User: The starting design is an antibody Fv: VH: QVQLQESGPGLVKPSETLSLTCTVSGFSDSDFALHWVRQAPGKGLEWLGVISPSGKTYYNTPFTSRLTISVDTSKNQFSLKLSSVTAADTAVYYCARGITYYITHWGQGTLVTVSS VL: EIVLTQSPDFQSVTPKEKVTITCRASQSGYGIVHWYQQKPDQSPKLLIKHNYSLLSGIPSRFSGSGSGTDFTLTINSLEAEDAATYYCQQFSDGSLTFGQGTKLEIK

Its target is ribosome maturation factor RimM from Thermosipho melanesiensis: MIKTLHELLKDKVPIAVLGKTHGLNGELRLFPLTNMPEVIESLEEVFIYNEKVKKLLIGRIIHMSLANGYYIVKFRGIDTLNDAKKFVGSTLYIEKSRLPILSSDEYYFYEVIGMKVYDEKGIFLGNIDEVIQTGSNDVFVINKDTKDEILIPVIKEYVLQIDKKSNKIVVKLPEWLD

Here is the predicted structure of the unmutated complex.
Amino acid sequence: MIKTLHELLKDKVPIAVLGKTHGLNGELRLFPLTNMPEVIESLEEVFIYNEKVKKLLIGRIIHMSLANGYYIVKFRGIDTLNDAKKFVGSTLYIEKSRLPILSSDEYYFYEVIGMKVYDEKGIFLGNIDEVIQTGSNDVFVINKDTKDEILIPVIKEYVLQIDKKSNKIVVKLPEWLD
Amino acid sequence: QVQLQESGPGLVKPSETLSLTCTVSGFSDSDFALHWVRQAPGKGLEWLGVISPSGKTYYNTPFTSRLTISVDTSKNQFSLKLSSVTAADTAVYYCARGITYYITHWGQGTLVTVSS
Amino acid sequence: EIVLTQSPDFQSVTPKEKVTITCRASQSGYGIVHWYQQKPDQSPKLLIKHNYSLLSGIPSRFSGSGSGTDFTLTINSLEAEDAATYYCQQFSDGSLTFGQGTKLEIK
Repeated sequence: MIKTLHELLKDKVPIAVLGKTHGLNGELRLFPLTNMPEVIESLEEVFIYNEKVKKLLIGRIIHMSLANGYYIVKFRGIDTLNDAKKFVGSTLYIEKSRLPILSSDEYYFYEVIGMKVYDEKGIFLGNIDEVIQTGSNDVFVINKDTKDEILIPVIKEYVLQIDKKSNKIVVKLPEWLD
Repeated sequence: QVQLQESGPGLVKPSETLSLTCTVSGFSDSDFALHWVRQAPGKGLEWLGVISPSGKTYYNTPFTSRLTISVDTSKNQFSLKLSSVTAADTAVYYCARGITYYITHWGQGTLVTVSS
Repeated sequence: EIVLTQSPDFQSVTPKEKVTITCRASQSGYGIVHWYQQKPDQSPKLLIKHNYSLLSGIPSRFSGSGSGTDFTLTINSLEAEDAATYYCQQFSDGSLTFGQGTKLEIK
């Protein structure tokens, strides 16, 4: 029985994207889609969606090192530049059950992207379109690239509640945004 | 396509009020934030103020006593008045459009010289 | 008010060189800057927003990075058309500020 891509991915989450090749021995650049580096650094087996082949593959990471702004990864069986080129732009997935349990004030990017945002008075402000990592705190981007774009620093003064079960975030708008 | 056009006198006498208008085409000015920025000859960019889509104004601190930014929605015109000008107010004045956080579209600028 | 200090003020550069412009904030604010390019006798143009997001139509040789109070604009392989003055900009607490500018000239 052939499974659809939707059926294969329904209990999986995207955790990284493969970028350009690195070197001549099949290495690739890896860009995380999570704000938790320990999730990335502990990866062993991942699901690879290869746009060029249109298939979901299982990959085993045999080496990973941190570079400036990304990781360099080596997969078993991807041994040459030509092999690696086939995987540029691929998305890496893992099963949701393999994610660490987070504390109530932690989140994965996939959990908050698309969440509905409200102010303290219950007024709907829009959806999370992006999370920016700034080195000290994350910043939520609401309604990206529109006239209604809002930036909210993810600190307790501004982010009052992240309710993953209700798909809802409550924020305090900065005074100058009113 | 968004276009901004500054207009006003190029010469203003000291102690008088500098008055500029900006016509914004392509979109209603109530949809976006509107900024005034100036640049003295040979110098960097200096933000003067913004009017938000909600109509709230924010002024750069040195200008709070002299600067008025306003909008005439019936004419799609955005205005700046800077009172009690001196030679230090000689600059190219830009009207600009964006959101409150950053600017996406700039007018061509108009040079205003303050001289007796 | 957050003061943005750029470095260098001026740089004479050769085509194909990698150019790095830094922007330092006097305090963190939101940790976000935007970058503008102003070619001689032209209005400024937004290049990068949110530290590293290139605007549509901006060549990929431009990139932005940074965290905390230290931000960088990089031109990986300079082209002659990149001769311009570059400004970083932030907004926090109702105040928008620009850095003093960095002028790049072709040698």

How does the antibody sit?

Expert: Every structure and outcome here is a prediction, with no binding measurement behind it. Numbering is sequential along each chain; H: and L: mark the antibody's heavy and light chains, and target residues have no prefix.

The heavy chain's third binding loop, CDR-H3, lies against Glu149, Ile150 and Leu151, with H:Tyr101 hydrogen-bonding to the Leu151 backbone. Both chains gather around Trp176, in a target loop. Light-chain residues cover Ile132 and Val139 on the target's strands, while salt bridges join H:Lys56 to Asp178 and L:Lys49 to Asp145.

Each candidate is compared with the incumbent, the best design so far.

User: What does H:Y58R do?

Expert: It is predicted to boost binding, and this candidate becomes the incumbent. The CDR-H2 tyrosine rests against Trp176 and hydrogen-bonds to its backbone, whereas arginine finds no lasting partner. The contacts do not explain the gain.

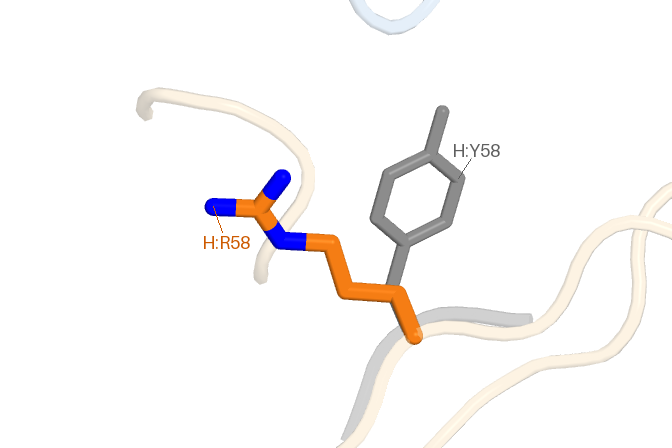
H:Y58R is shown with the old side chain gray and the new one orange; target residues, blue in other close-ups, are too distant to be drawn. In every panel, a dashed line is a polar contact in that particular model; the description keeps to bonds found in a majority of the models.

User: What about H:K56F?

Expert: Predicted affinity is far lower, so lysine stays. In the incumbent, this CDR-H2 residue lies against Asp178, but with phenylalanine the antibody cannot be placed reliably. A positive, flexible side chain probably suits that acidic loop better than a hydrophobic ring.

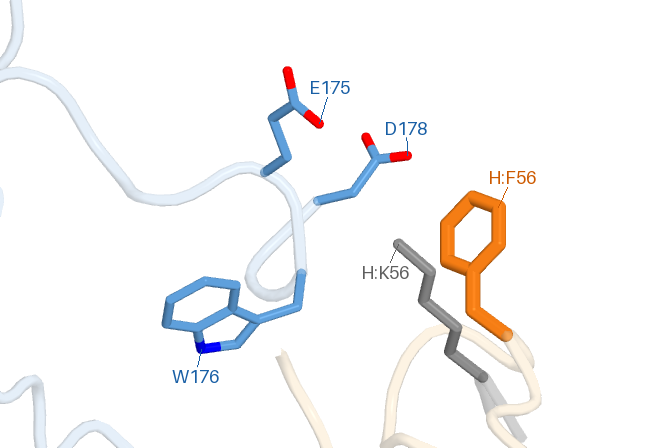
H:K56F is shown with Glu175, Trp176 and Asp178.

User: And L:Y52M?

Expert: The mutation is predicted to be tolerated, without a gain, and is not kept. The CDR-L2 tyrosine only grazes Glu130 and Ile132, while methionine settles against the target's Phe31. This may simply exchange one peripheral contact for another.

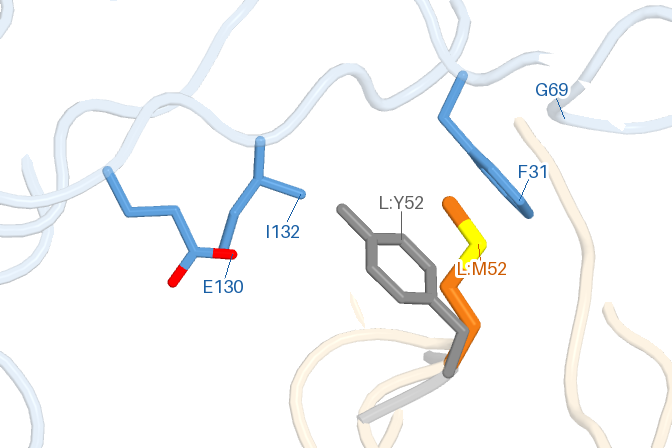
L:Y52M appears with the target's Phe31, Gly69, Glu130 and Ile132.

User: How does L:G31Y fare?

Expert: It is predicted to diminish binding, and the incumbent stands. Like glycine, tyrosine at this CDR-L1 position merely brushes Thr134, and neighbouring L:Tyr30 loses its contacts with Leu151 and Trp176. The ring may disturb the loop while adding little of its own.

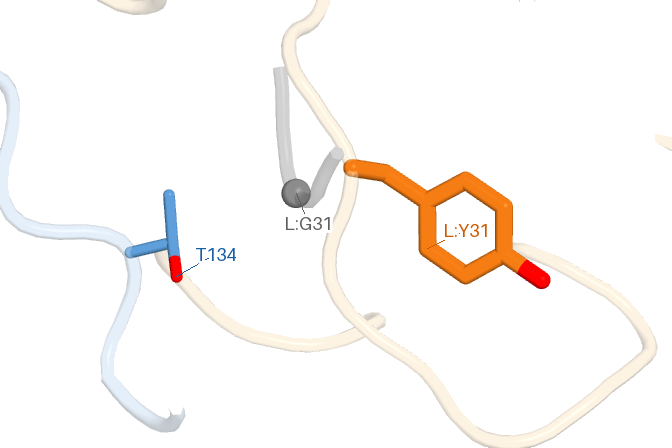
L:G31Y is shown beside Thr134.

User: What happens with L:H50M?

Expert: Predicted affinity is essentially unchanged, so histidine remains. From CDR-L2, it touches Ile132, Val141 and Leu151 and hydrogen-bonds to Glu149. Methionine keeps only the Ile132 and Leu151 contacts, while H:Ser52 gains a hydrogen bond to Asp178. The retained hydrophobic packing may suffice, or the new bond may offset the losses.

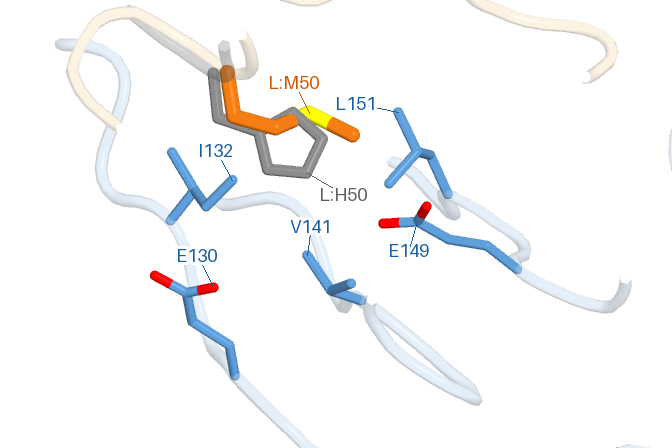
L:H50M appears with Glu130, Ile132, Val141, Glu149 and Leu151.

User: And L:G31L?

Expert: Leucine is predicted to be tolerated but no better, so it is not adopted. It too only skims Thr134. L:Tyr30 again loses Leu151 and Trp176, but now meets Thr134, and L:Gly29 gains a backbone hydrogen bond to Ser136. Those lost contacts alone therefore cannot explain the outcome of L:G31Y.

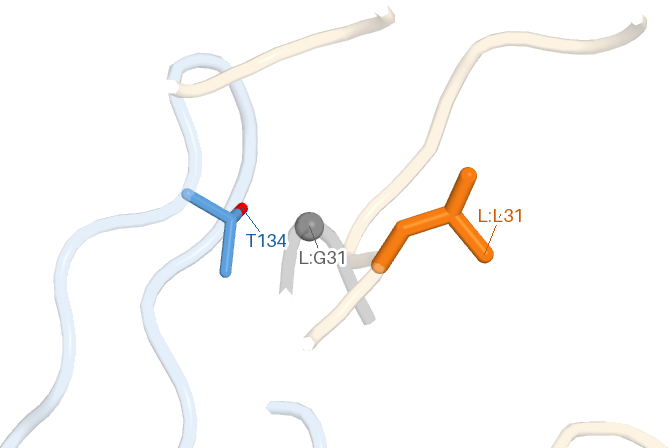
L:G31L is shown beside Thr134.

User: What does L:H50W do?

Expert: It is predicted to destabilize the complex and is set aside. Tryptophan keeps Ile132 and Val141 and presses against Glu130, Lys144 and Glu149, but gives up the Leu151 contact and the Glu149 hydrogen bond. Elsewhere, H:Ser52 bonds to Asp178 and L:Tyr30 leaves Trp176. Since methionine also lacks the Glu149 bond, excess bulk seems the likelier problem.

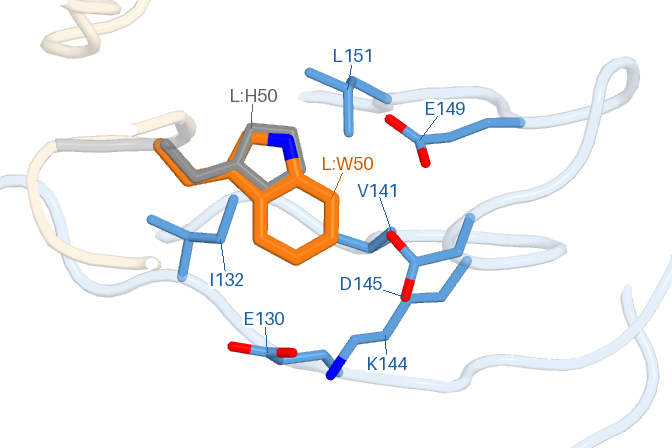
L:H50W appears with nearby residues including Glu130, Ile132, Val141, Lys144, Glu149 and Leu151.

User: How about L:Y30D?

Expert: This is predicted to be severely damaging, so tyrosine stays. Its ring extends from CDR-L1 onto Leu151, Pro153 and Trp176, whereas the aspartate candidate has no dependable binding arrangement. A short, charged side chain is presumably a poor cover for that hydrophobic patch.

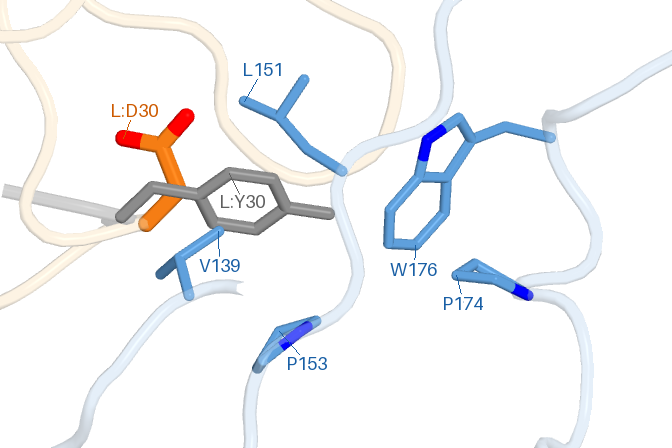
L:Y30D is shown with Val139, Leu151, Pro153, Pro174 and Trp176.

User: And H:F32Y?

Expert: Predicted affinity is higher, and the mutation joins H:Y58R in the incumbent. Either ring at this CDR-H1 position lies against Lys147. New hydrogen bonds appear elsewhere, from H:Ser52 to Asp178 and from L:Tyr52 to Glu130, so the added hydroxyl may act indirectly by adjusting how the antibody sits.

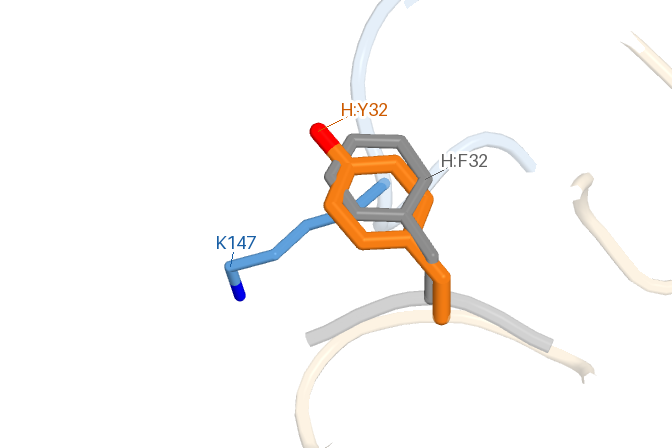
H:F32Y appears beside Lys147.

User: What happens with L:Y52K?

Expert: Predicted binding holds about level, and the incumbent is retained. Tyrosine now hydrogen-bonds to Glu130, while lysine makes no persistent contact despite its complementary charge. H:Ile99 also loses contact with Lys147. Neither interaction seems essential.

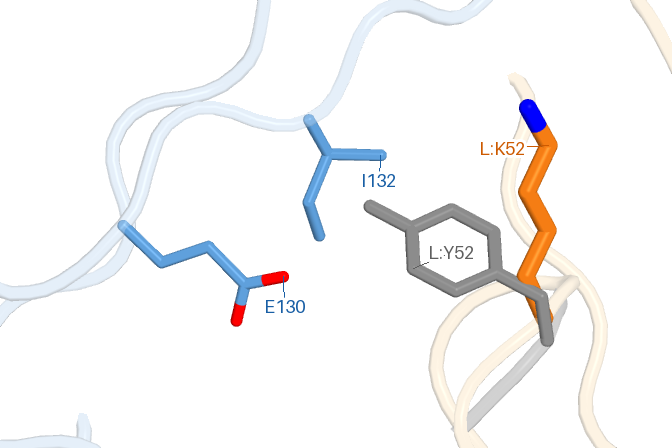
L:Y52K is shown with Glu130 and Ile132.

User: How does L:I32V fare?

Expert: It is predicted to diminish binding and is dropped. The CDR-L1 isoleucine spans Ile132 and Val139, but valine reaches only Ile132. The H:Ile99 contact with Lys147 and the L:Tyr52 bond to Glu130 also disappear. Isoleucine's extra carbon probably helps fill the space over these hydrophobic strand residues.

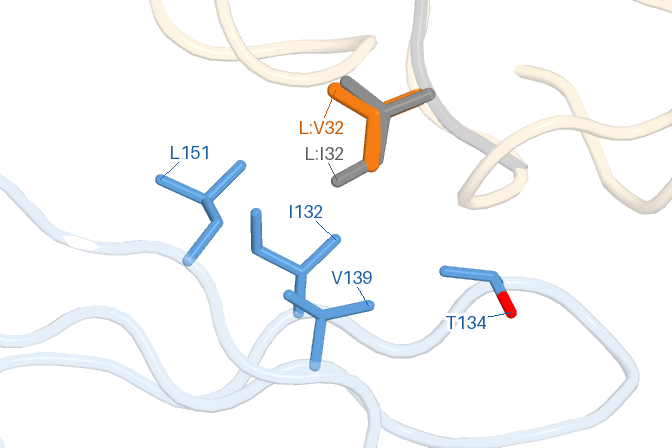
L:I32V appears with Ile132, Thr134, Val139 and Leu151.

User: What about L:F91P?

Expert: Predicted affinity is lower, so phenylalanine stays. Its ring in CDR-L3 leans on Trp176, whereas proline has no stable contact with the target. Lost aromatic packing is a plausible cause, and proline may also constrain the loop.

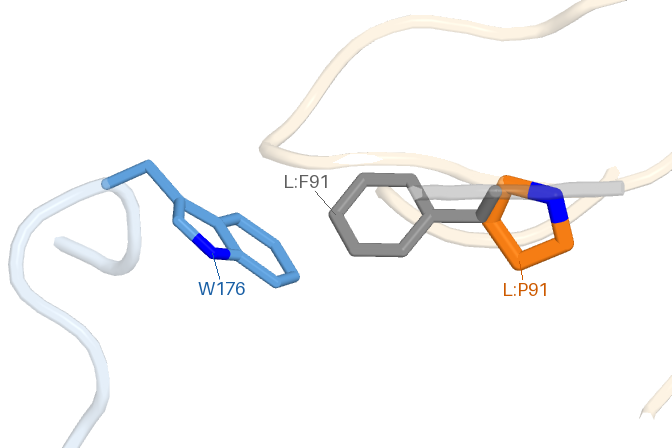
L:F91P is shown beside Trp176.

User: And H:T100H?

Expert: This mutation is predicted to be advantageous and enters the incumbent. In CDR-H3, both threonine and histidine touch Trp176 and Leu177. The flat imidazole ring may fit them more closely, but the contacts leave the reason open, particularly as L:Tyr30 loses Trp176.

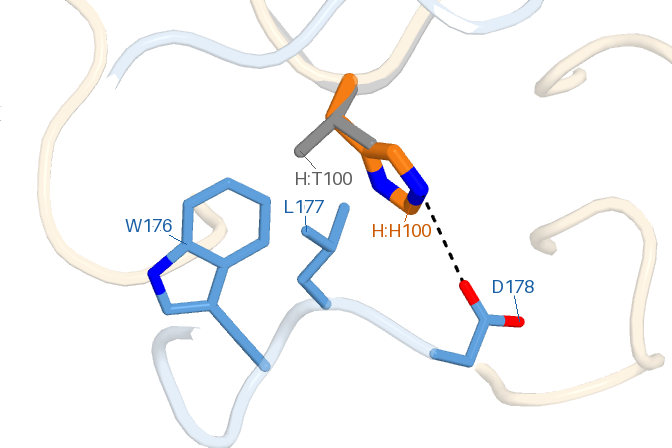
H:T100H appears with Trp176, Leu177 and Asp178.

User: What does L:G31Y do in this incumbent?

Expert: It is again predicted to be damaging, and glycine remains. Contact with Thr134 stays marginal. L:Tyr30 trades Leu151 for Thr134, and L:Gly29 gains a backbone hydrogen bond to Ser136. The tolerated leucine brings similar shifts, so these contacts do not account for the difference; tyrosine's size may matter.

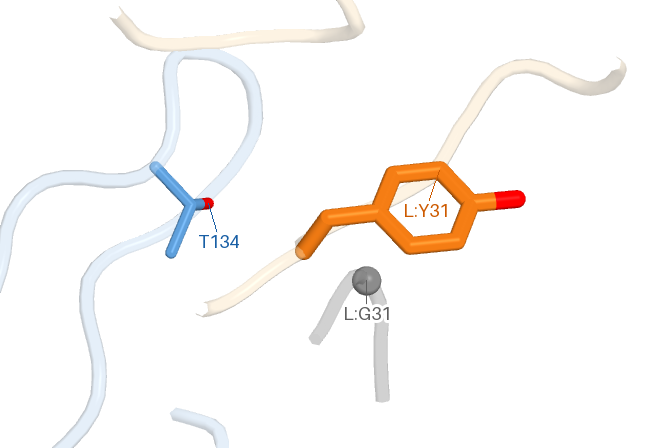
L:G31Y is shown with Thr134.

User: How about H:D31Q?

Expert: Predicted affinity is about the same, so the incumbent stands. The CDR-H1 aspartate rests against Lys147, which glutamine scarcely reaches. A negative charge here appears dispensable.

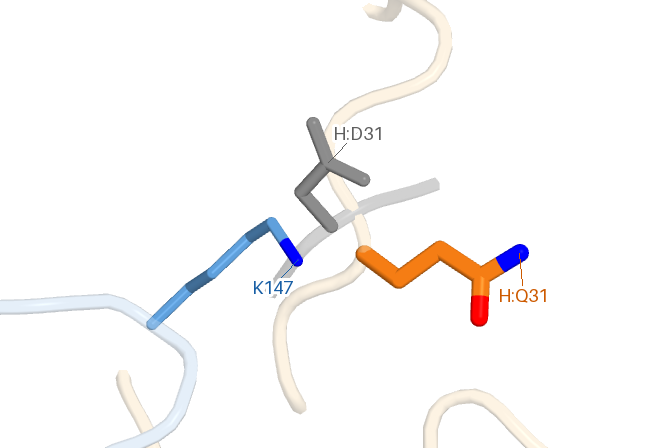
H:D31Q appears beside Lys147.

User: Which candidate is best overall?

Expert: The one carrying H:F32Y/H:Y58R/H:T100H. Its predicted affinity is far higher than the starting design's, with moderate confidence in the modelled interface.

Its sequence is: VH: QVQLQESGPGLVKPSETLSLTCTVSGFSDSDYALHWVRQAPGKGLEWLGVISPSGKTRYNTPFTSRLTISVDTSKNQFSLKLSSVTAADTAVYYCARGIHYYITHWGQGTLVTVSS VL: EIVLTQSPDFQSVTPKEKVTITCRASQSGYGIVHWYQQKPDQSPKLLIKHNYSLLSGIPSRFSGSGSGTDFTLTINSLEAEDAATYYCQQFSDGSLTFGQGTKLEIK

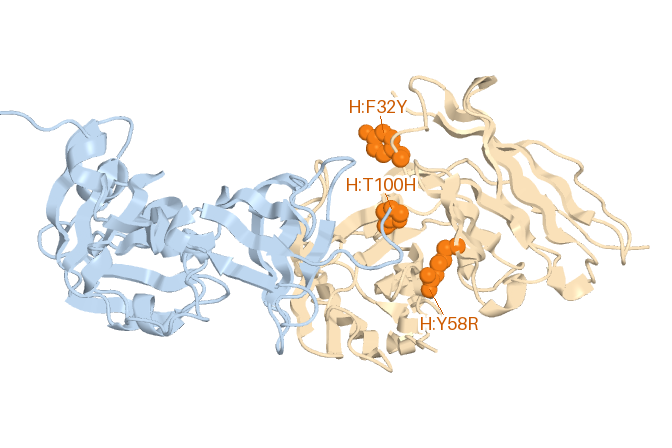
The whole complex shows RimM in pale blue and the antibody in pale orange, with the H:F32Y/H:Y58R/H:T100H side chains as orange spheres.

User: What does this target want from a binder?

Expert: The predictions favor covering its hydrophobic patches, with aromatic L:Tyr30 on Leu151 and Pro153, L:Phe91 and H:His100 on Trp176, and aliphatic L:Ile32 across Ile132 and Val139. They also favor H:Tyr32 beside Lys147, arginine over tyrosine at H:58, and lysine at H:56 near the acidic loop, where it hydrogen-bonds to the Glu175 backbone in the best design.

H:Tyr101 on Leu151, H:Tyr102 at Glu149 and L:Lys49 at Asp145 supply further modelled contacts, though no mutation tests them. Positions H:31 and L:52 appear more permissive, and L:50 accepts histidine or methionine.

The predictions weigh most heavily against phenylalanine at H:56 and aspartate at L:30. They also disfavor bulky rings such as tyrosine at L:31 and tryptophan at L:50, shortening L:Ile32 to valine, and replacing L:Phe91 with proline.